The target was a phage late-transcription coactivator from Archaea, possibly just one domain of it. Its binding site combined helices and loops, with hydrophobic side chains lying among charged ones.

Target sequence: MPLQTQTSAEFFTKIQELVQETRLSYMDAVLHYCDQNGMEPETAAQLVNTKLKAQIREEAEELNFFPKTAKLPI

The binder was a nanobody (VHH), numbered here sequentially along the chain rather than by an antibody scheme.

Starting sequence: EVQLLESGGGLVQPGGSLRLSCAASGFSISTYASSWVRQAPGKGPEWVSGILPIIGETYYAASVKGRFTISRDNSKNTLYLQMNSLRAEDTAVYYCARVTFSGGKLIYDPRGQGTLVTVSS

A model of the two together, with the target as the first chain:
């Protein structure tokens, strides 16, 4: 099946599998998938469902990606 | 070579608006998280706003939420910060930064000279 006919639920499942296989973060797994499959990042953005967004957001918060305080670690 | 070039700063009265630009080269802006960071005279760097790779979800420091808007234009490989309702405490040099994960930690990579925003009556 062409990737462009993929549902967002199927995409999330594939990203979950890739995270398990590679131990990448969810953000990096999406980028890795795009590279493997010749998919433009903008196309991938259209496939990201609410569950995948929540995983990416949770990772960002756990890593202090957007810090709770305004002060940055150097 | 990865480069980030900030522009759009200047002198503005309180309540005014400015739009900052950050032209990226050497990488695609859509595939990295990006942030605006500012440094007021005599103070440490302060995170202002960020945007996630791919999905483009945006985040703001409490001090700027509702007044500032981060965005990007992938076709121009450029990050923007629209600043409205400016206040004196927004006076700072503003930097854009590429954000990466390394060893389970975030690395903020500001590369440019920054652009000075002065809010003064």
């Amino acid at each position: 099946m062409p990737l462009q006919t993929q549902t967002s639920a199927e995409f999330f499942t594939k990203i979950q599998e890739l995270v398990q296989e590679t131990r990448l973060s969810y953000m990096d797994a999406v980028l890795h998938y795009c590279d493997q499959n010749g998919m433009e990042p903008e196309t991938a953005a259209q496939l990201v469902n609410t569950k995948l967004k929540a995983q990416i957001r949770e990772e960002a918060e756990e890593l202090n990606f957007f810090p709770k305080t305004a002060k940055l670690p150097i | 070579e990865v480069q980030l070039l900030e522009s759009g700063g200047g002198l503005v009265q309180p309540g005014g608006s400015l739009r900052l630009s950050c032209a990226a080269s050497g990488f695609s802006i859509s595939t990295y998280a990006s942030s605006w960071v500012r440094q007021a005279p005599g103070k440490g760097p302060e995170w202002v706003s960020g945007i996630l790779p791919i999905i483009g979800e945006t985040y703001y420091a409490a001090s700027v939420k509702g007044r500032f808007t981060i965005s990007r234009d992938n076709s121009k490989n450029t990050l923007y910060l629209q600043m409205n309702s400016l206040r004196a405490e927004d006076t700072a040099v503003y930097y854009c930064a590429r954000v990466t994960f390394s060893g389970g930690k975030l690395i903020y990579d500001p590369r440019g000279q920054g652009t000075l925003v002065t809010v003064s009556s």

All structures and binding effects below were computed, and it would take experiments to confirm them. Each candidate was made from, and compared with, the best design up to that point, called the template.

## Candidate 1: F101N

In the binder's CDR3, F101 rested against target L63 and F65. Replacing it with asparagine was predicted to be neutral, so the starting design remained the template. N101 only grazed target L63, which suggests that the ring's contacts were worth little in this version of the interface.

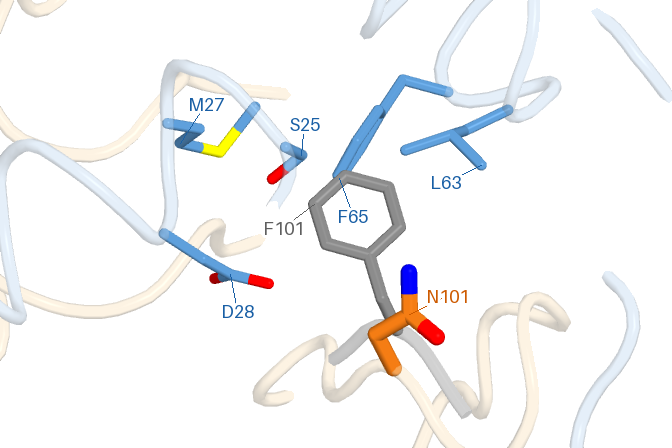
F101N near target M27, L63 and F65, with the old side chain gray, the new one orange and target residues blue. These views use one predicted model apiece and draw its polar contacts as dashes; the text goes by what most predictions agree on, which may be fewer bonds.

## Candidate 2: L52I

L52 in CDR2, which touched target F65 and F66, became isoleucine. The candidate was predicted to bind far better and became the template.

I52 lay against target M27 and F65. Elsewhere, binder Y32 met target L31, while binder W47 and I55 gained backbone-mediated hydrogen bonds with target F65 and K53, respectively. Binder P53 lost target M27, and I54 lost target P41 and A45. Moving the side chain's branch closer to the backbone probably reseated the loop, with effects well beyond the mutated residue.

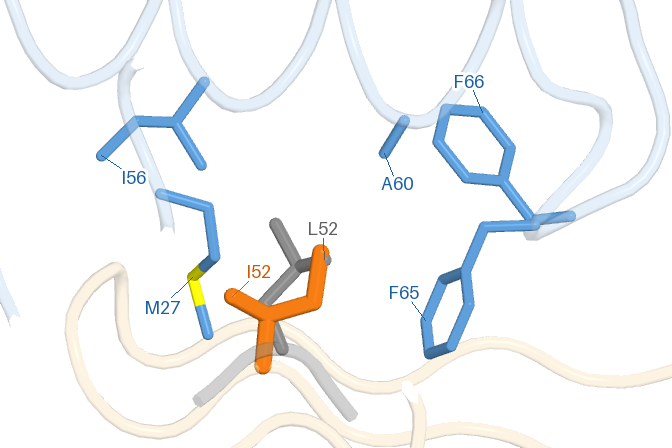
L52I beside target M27, F65 and F66.

## Candidate 3: Y59V

Valine replaced CDR2's Y59, whose ring leaned on target F65 and F66. The modelled interface deteriorated, and the mutation was dropped. V59 reached only F66. Binder I52 picked up F66, but W47 lost both that contact and its hydrogen bond to the F65 backbone. Valine seemed too short to cover the target's aromatic pair.

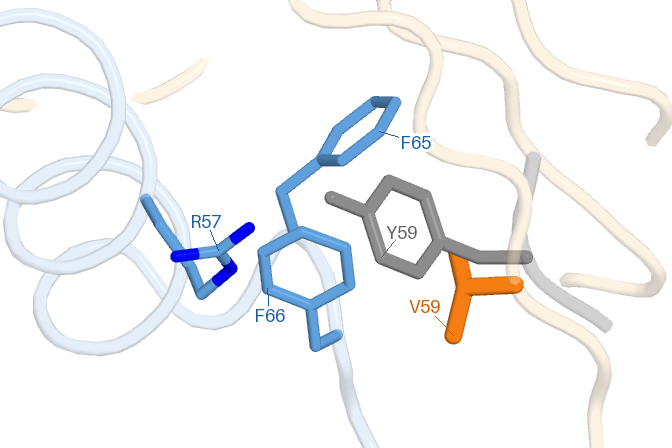
Y59V with target R57, F65 and F66.

## Candidate 4: F101N

Asparagine was tried at 101 again, now alongside I52. In this template, F101 contacted target M27, A60, L63 and F65 and had a backbone hydrogen bond to S25. This time the mutation was predicted to be deleterious and was not kept.

N101 merely brushed target D28 and L63, and binder W47 and Y59 lost their contacts with target F65, although I52 and Y108 gained contacts nearby. The same mutation probably cost more here because the phenylalanine had become more deeply engaged.

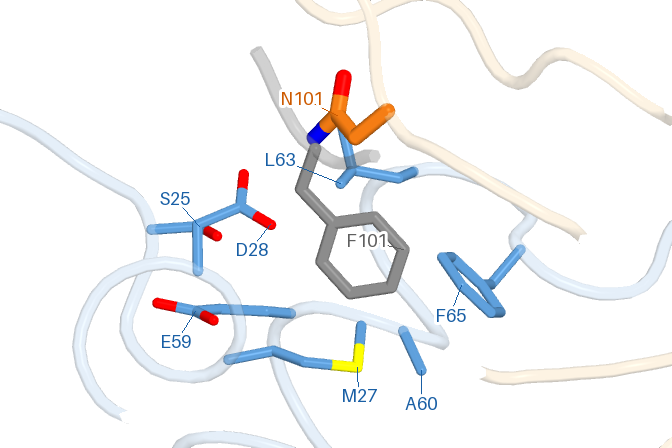
F101N among target S25, M27, D28, A60, L63 and F65.

## Candidate 5: F101V

The same F101, seated among target M27, A60, L63 and F65, was changed to valine. This candidate underperformed in silico, leaving the template unchanged. V101 retained only L63, and binder Y59 slipped off target F65. Hydrophobicity apparently could not substitute for the reach of a ring.

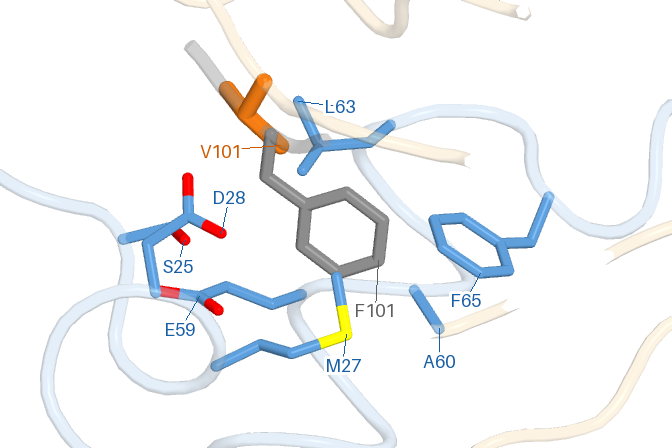
F101V with target M27, A60, L63 and F65.

## Candidate 6: I52V and Y108R

I52, between target M27 and F65, became valine, while CDR3's Y108, in faint contact with target N64, became arginine. The pair was far inferior by the score and was discarded. V52 kept F65 but lost M27, and R108 only skimmed N64 and F65. Shortening residue 52 was a plausible cause, though the new charge could also have contributed.

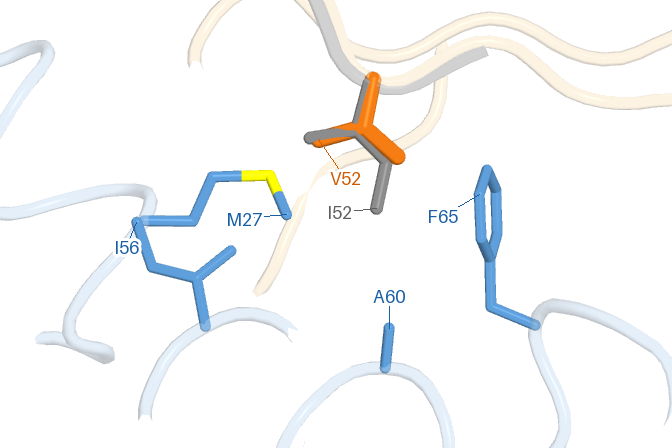
I52V near target M27, I56, A60 and F65.

## Candidate 7: S35G

S35 in CDR1 had only marginal contact with target F65. With glycine there, the nanobody was predicted to bind far worse, so serine stayed.

G35 made no lasting target contact. The hydrogen bonds from binder W47 and I55 disappeared, as did Y59's contact with target F65. Such scattered losses suggest that serine supported the shape of the binding surface, which a flexible glycine may have loosened.

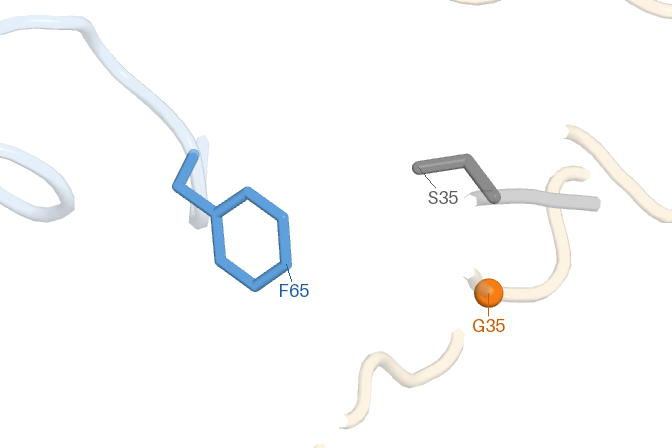
S35G next to target F65.

## Candidate 8: S30N and G103P

CDR1's S30, which touched target P41, became asparagine, and CDR3's G103, which had no consistent partner, became proline. The modelled interface improved, and both mutations entered the template.

N30 kept P41 and hydrogen-bonded to target E42, while P103 met target L24. An amide is a good donor for a carboxylate, and proline can restrain a loop, so either or both may have helped.

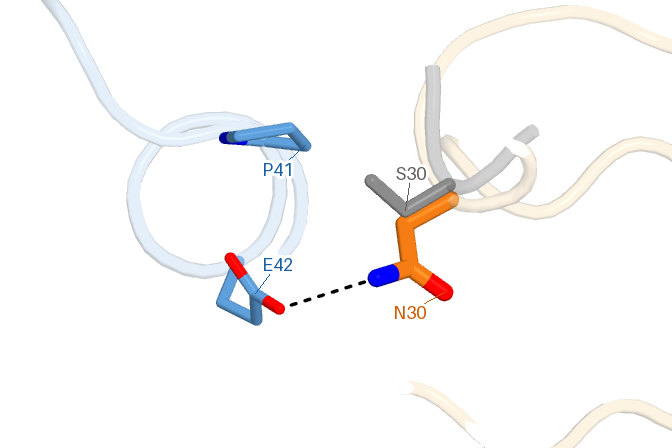
S30N beside target P41 and E42.

## Candidate 9: V99K and K105D

In CDR3, lysine replaced V99, which sat against target F65, and aspartate replaced K105, which grazed target L63. Together they were predicted to be strongly deleterious, and neither was retained.

K99 still met F65, but D105 had no stable contact. The backbone hydrogen bonds to target K53 and S25 were lost, along with binder N30's contact with target P41. A charge beside the hydrophobic F65 may have been costly, though the charge reversal at 105 could share the blame.

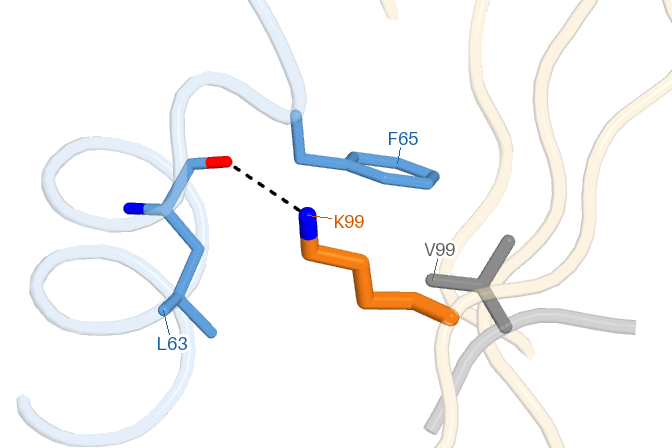
V99K with target L63 and F65.

## Candidate 10: T31A

T31 in CDR1, lying against target L31 and P41, was trimmed to alanine. The candidate outperformed the template in silico and replaced it.

A31 touched only P41. Binder N30 shifted its packing from target P41 to E42, and framework residues E46 and W47 engaged target A70, the latter through a hydrogen bond between backbones. The smaller side chain may have let the surrounding surfaces settle more comfortably.

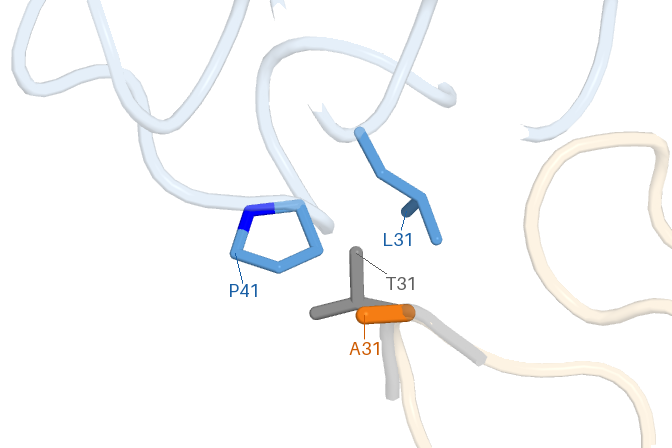
T31A facing target L31 and P41.

## Candidate 11: T100I and G104T

In CDR3, T100 lightly touched target D28 and G104 lightly touched target L63. Changing them to isoleucine and threonine gave a design that was superior by the score, and both were carried forward. The new residues made the same faint contacts, leaving the gain unexplained. An effect on loop conformation was one possibility.

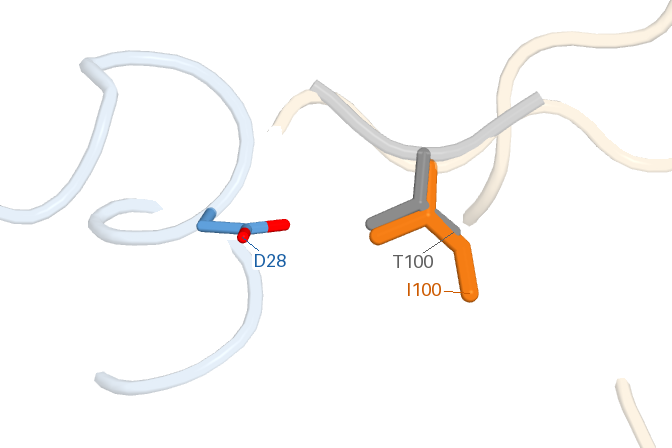
T100I near target D28.

## Candidate 12: I54F and I100H

CDR2's I54, nestled against target M27, V30 and P41, became phenylalanine, while I100, at the edge of target D28, became histidine. Predicted binding was far worse, and the template stood.

Yet F54 added target L31 and A45, and H100 lay against D28 and hydrogen-bonded to it. The contacts did not account for the decline. Crowding by the larger ring or the cost of burying polar groups might have outweighed them.

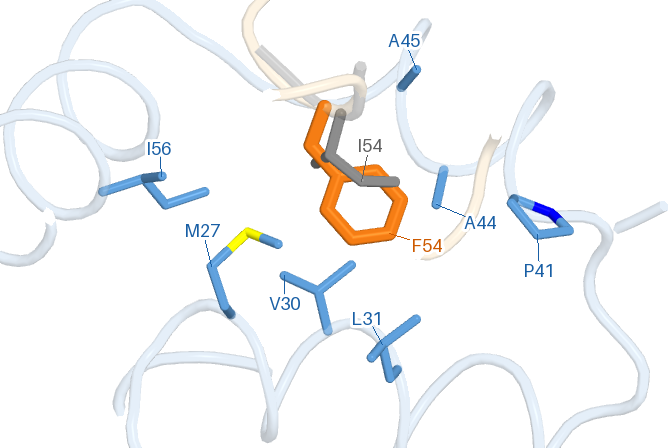
I54F among target M27, V30, L31, P41 and A45.

## Candidate 13: F101S

Serine replaced F101, which by now contacted target M27, E59, A60, L63 and F65 and retained its backbone hydrogen bond to S25. The modelled interface deteriorated sharply, so phenylalanine remained.

S101 made only glancing contact with target D28, L63 and F65. Binder Y59 lost target F65, while L106 gained target N64. A small polar side chain presumably left this largely hydrophobic pocket unfilled.

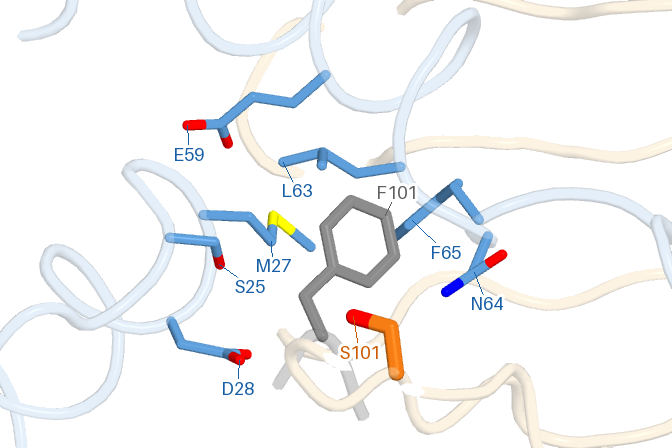
F101S with target S25, M27, D28, L63 and F65.

## Candidate 14: A31T and I100T

A31, touching target P41, and I100, brushing target D28, both reverted to threonine. The result was inferior by the score and was set aside. T31 regained target L31 and binder N30 returned to target P41, while T100 stayed peripheral. This fitted the earlier preference for alanine at 31, but the effects of the two reversions could not be separated.

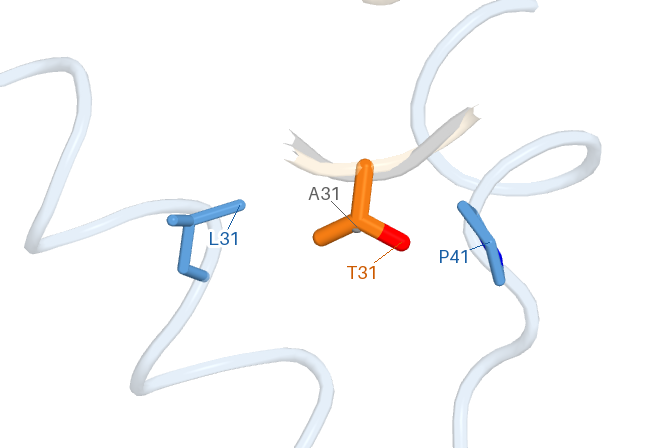
A31T beside target L31 and P41.

## Candidate 15: Y59M and Y108F

Y59, on target F65 and F66, became methionine, and Y108, then against target L72, became phenylalanine. The candidate underperformed heavily in silico, and both tyrosines stayed. Each replacement kept the same partners, so the contacts offered no explanation. The flat ring at 59 or either tyrosine's hydroxyl may have mattered.

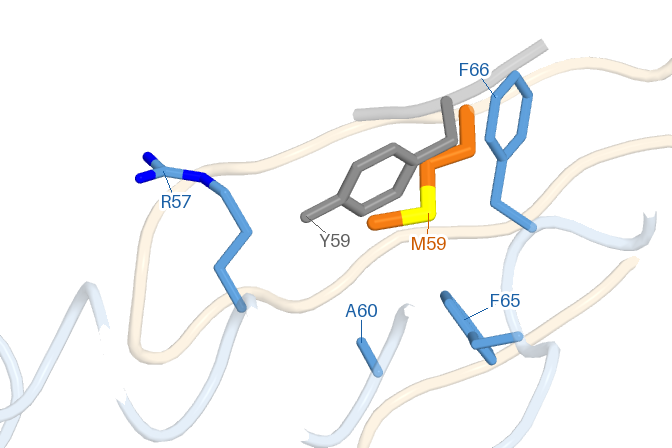
Y59M near target R57, A60, F65 and F66.

## Candidate 16: A33P

A33 in CDR1, which contacted target F65, was changed to proline. The mutation was predicted to be beneficial and joined the template. P33 kept F65 and also reached target M27. Its compact ring probably filled space between the two, and may have steadied CDR1 as well.

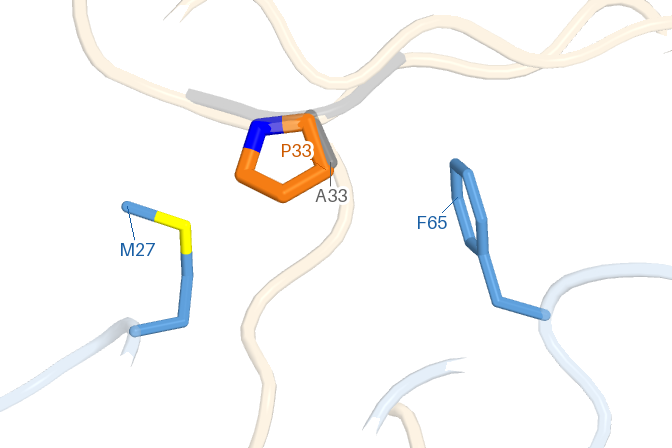
A33P with target M27 and F65.

## Candidate 17: P33A and I100Q

P33, spanning target M27 and F65, went back to alanine, while I100, just within reach of target D28, became glutamine. This candidate was predicted to bind worse and was not adopted. A33 lost M27, and Q100 had no persistent partner. Undoing the proline's gain was a likely reason, although glutamine's share was unknown.

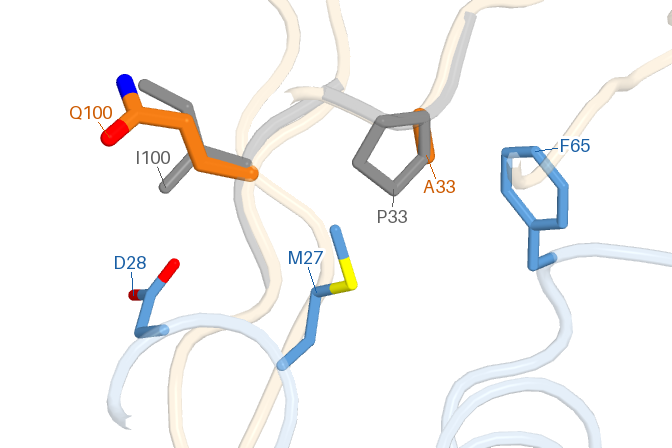
P33A and I100Q with target M27, D28 and F65.

## Candidate 18: I55P and P103G

CDR2's I55 contacted target K53, I56 and R57, with a backbone hydrogen bond to K53, while P103 skimmed target R23, S25 and L63. They became proline and glycine, respectively. The modelled interface deteriorated greatly, and the template was kept.

P55 touched target V48 and K53 but lost I56, R57 and the hydrogen bond. Binder I52 gained target I56, and I54 gained target A44 and A45, while G103 made the same light contacts as before. Proline's restricted backbone may have reshaped CDR2, and glycine may also have loosened CDR3.

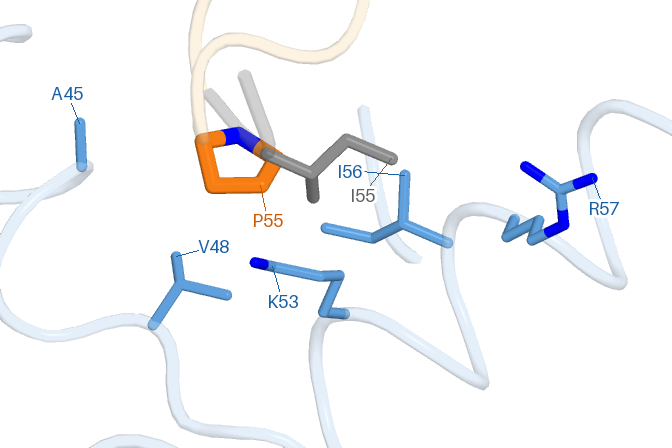
I55P among target V48, K53, I56 and R57.

## The resulting design

Candidate 16 was the best overall and was predicted to bind far better than the starting nanobody, with a confidently modelled interface. It carried S30N, T31A, A33P, L52I, T100I, G103P and G104T.

Final sequence: EVQLLESGGGLVQPGGSLRLSCAASGFSINAYPSSWVRQAPGKGPEWVSGIIPIIGETYYAASVKGRFTISRDNSKNTLYLQMNSLRAEDTAVYYCARVIFSPTKLIYDPRGQGTLVTVSS

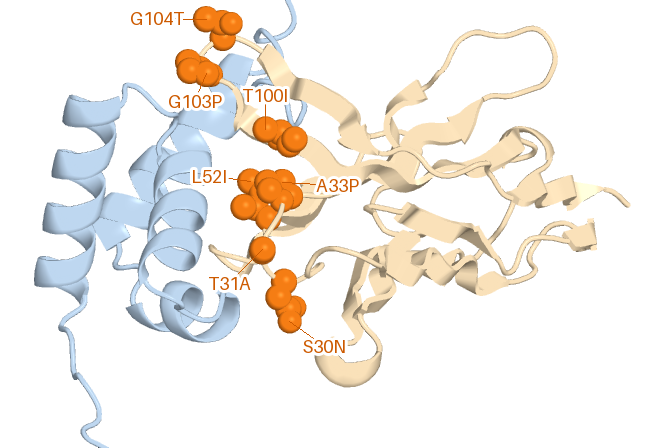
The final complex, with the target pale blue, the binder pale orange and side chains that differ from the start as orange spheres.

The predictions favored a close hydrophobic fit around target M27, L63, F65 and F66. On the binder, that meant proline at 33, isoleucine at 52 and aromatic rings at 59 and 101, supported by W47, V99 and L106. Binder I54 covered target M27, V30 and P41, and I55 engaged the helix bearing target K53.

Around that core, the preferred design had a small alanine at 31, a hydrogen bond from N30 to target E42 and a salt bridge from E57 to target R57. N30, I100, P103 and T104 arrived in paired mutations, so their individual value remained uncertain.

The predictions argued against shrinking Y59 or a well-seated F101, and against glycine at 35. Paired mutations also cast doubt on valine at 52, extra bulk at 54, proline at 55 and a charge at 99. Overall, the models favored side chains sized to the hydrophobic patch, on loops that preserved the backbone hydrogen bonds to target S25 and K53.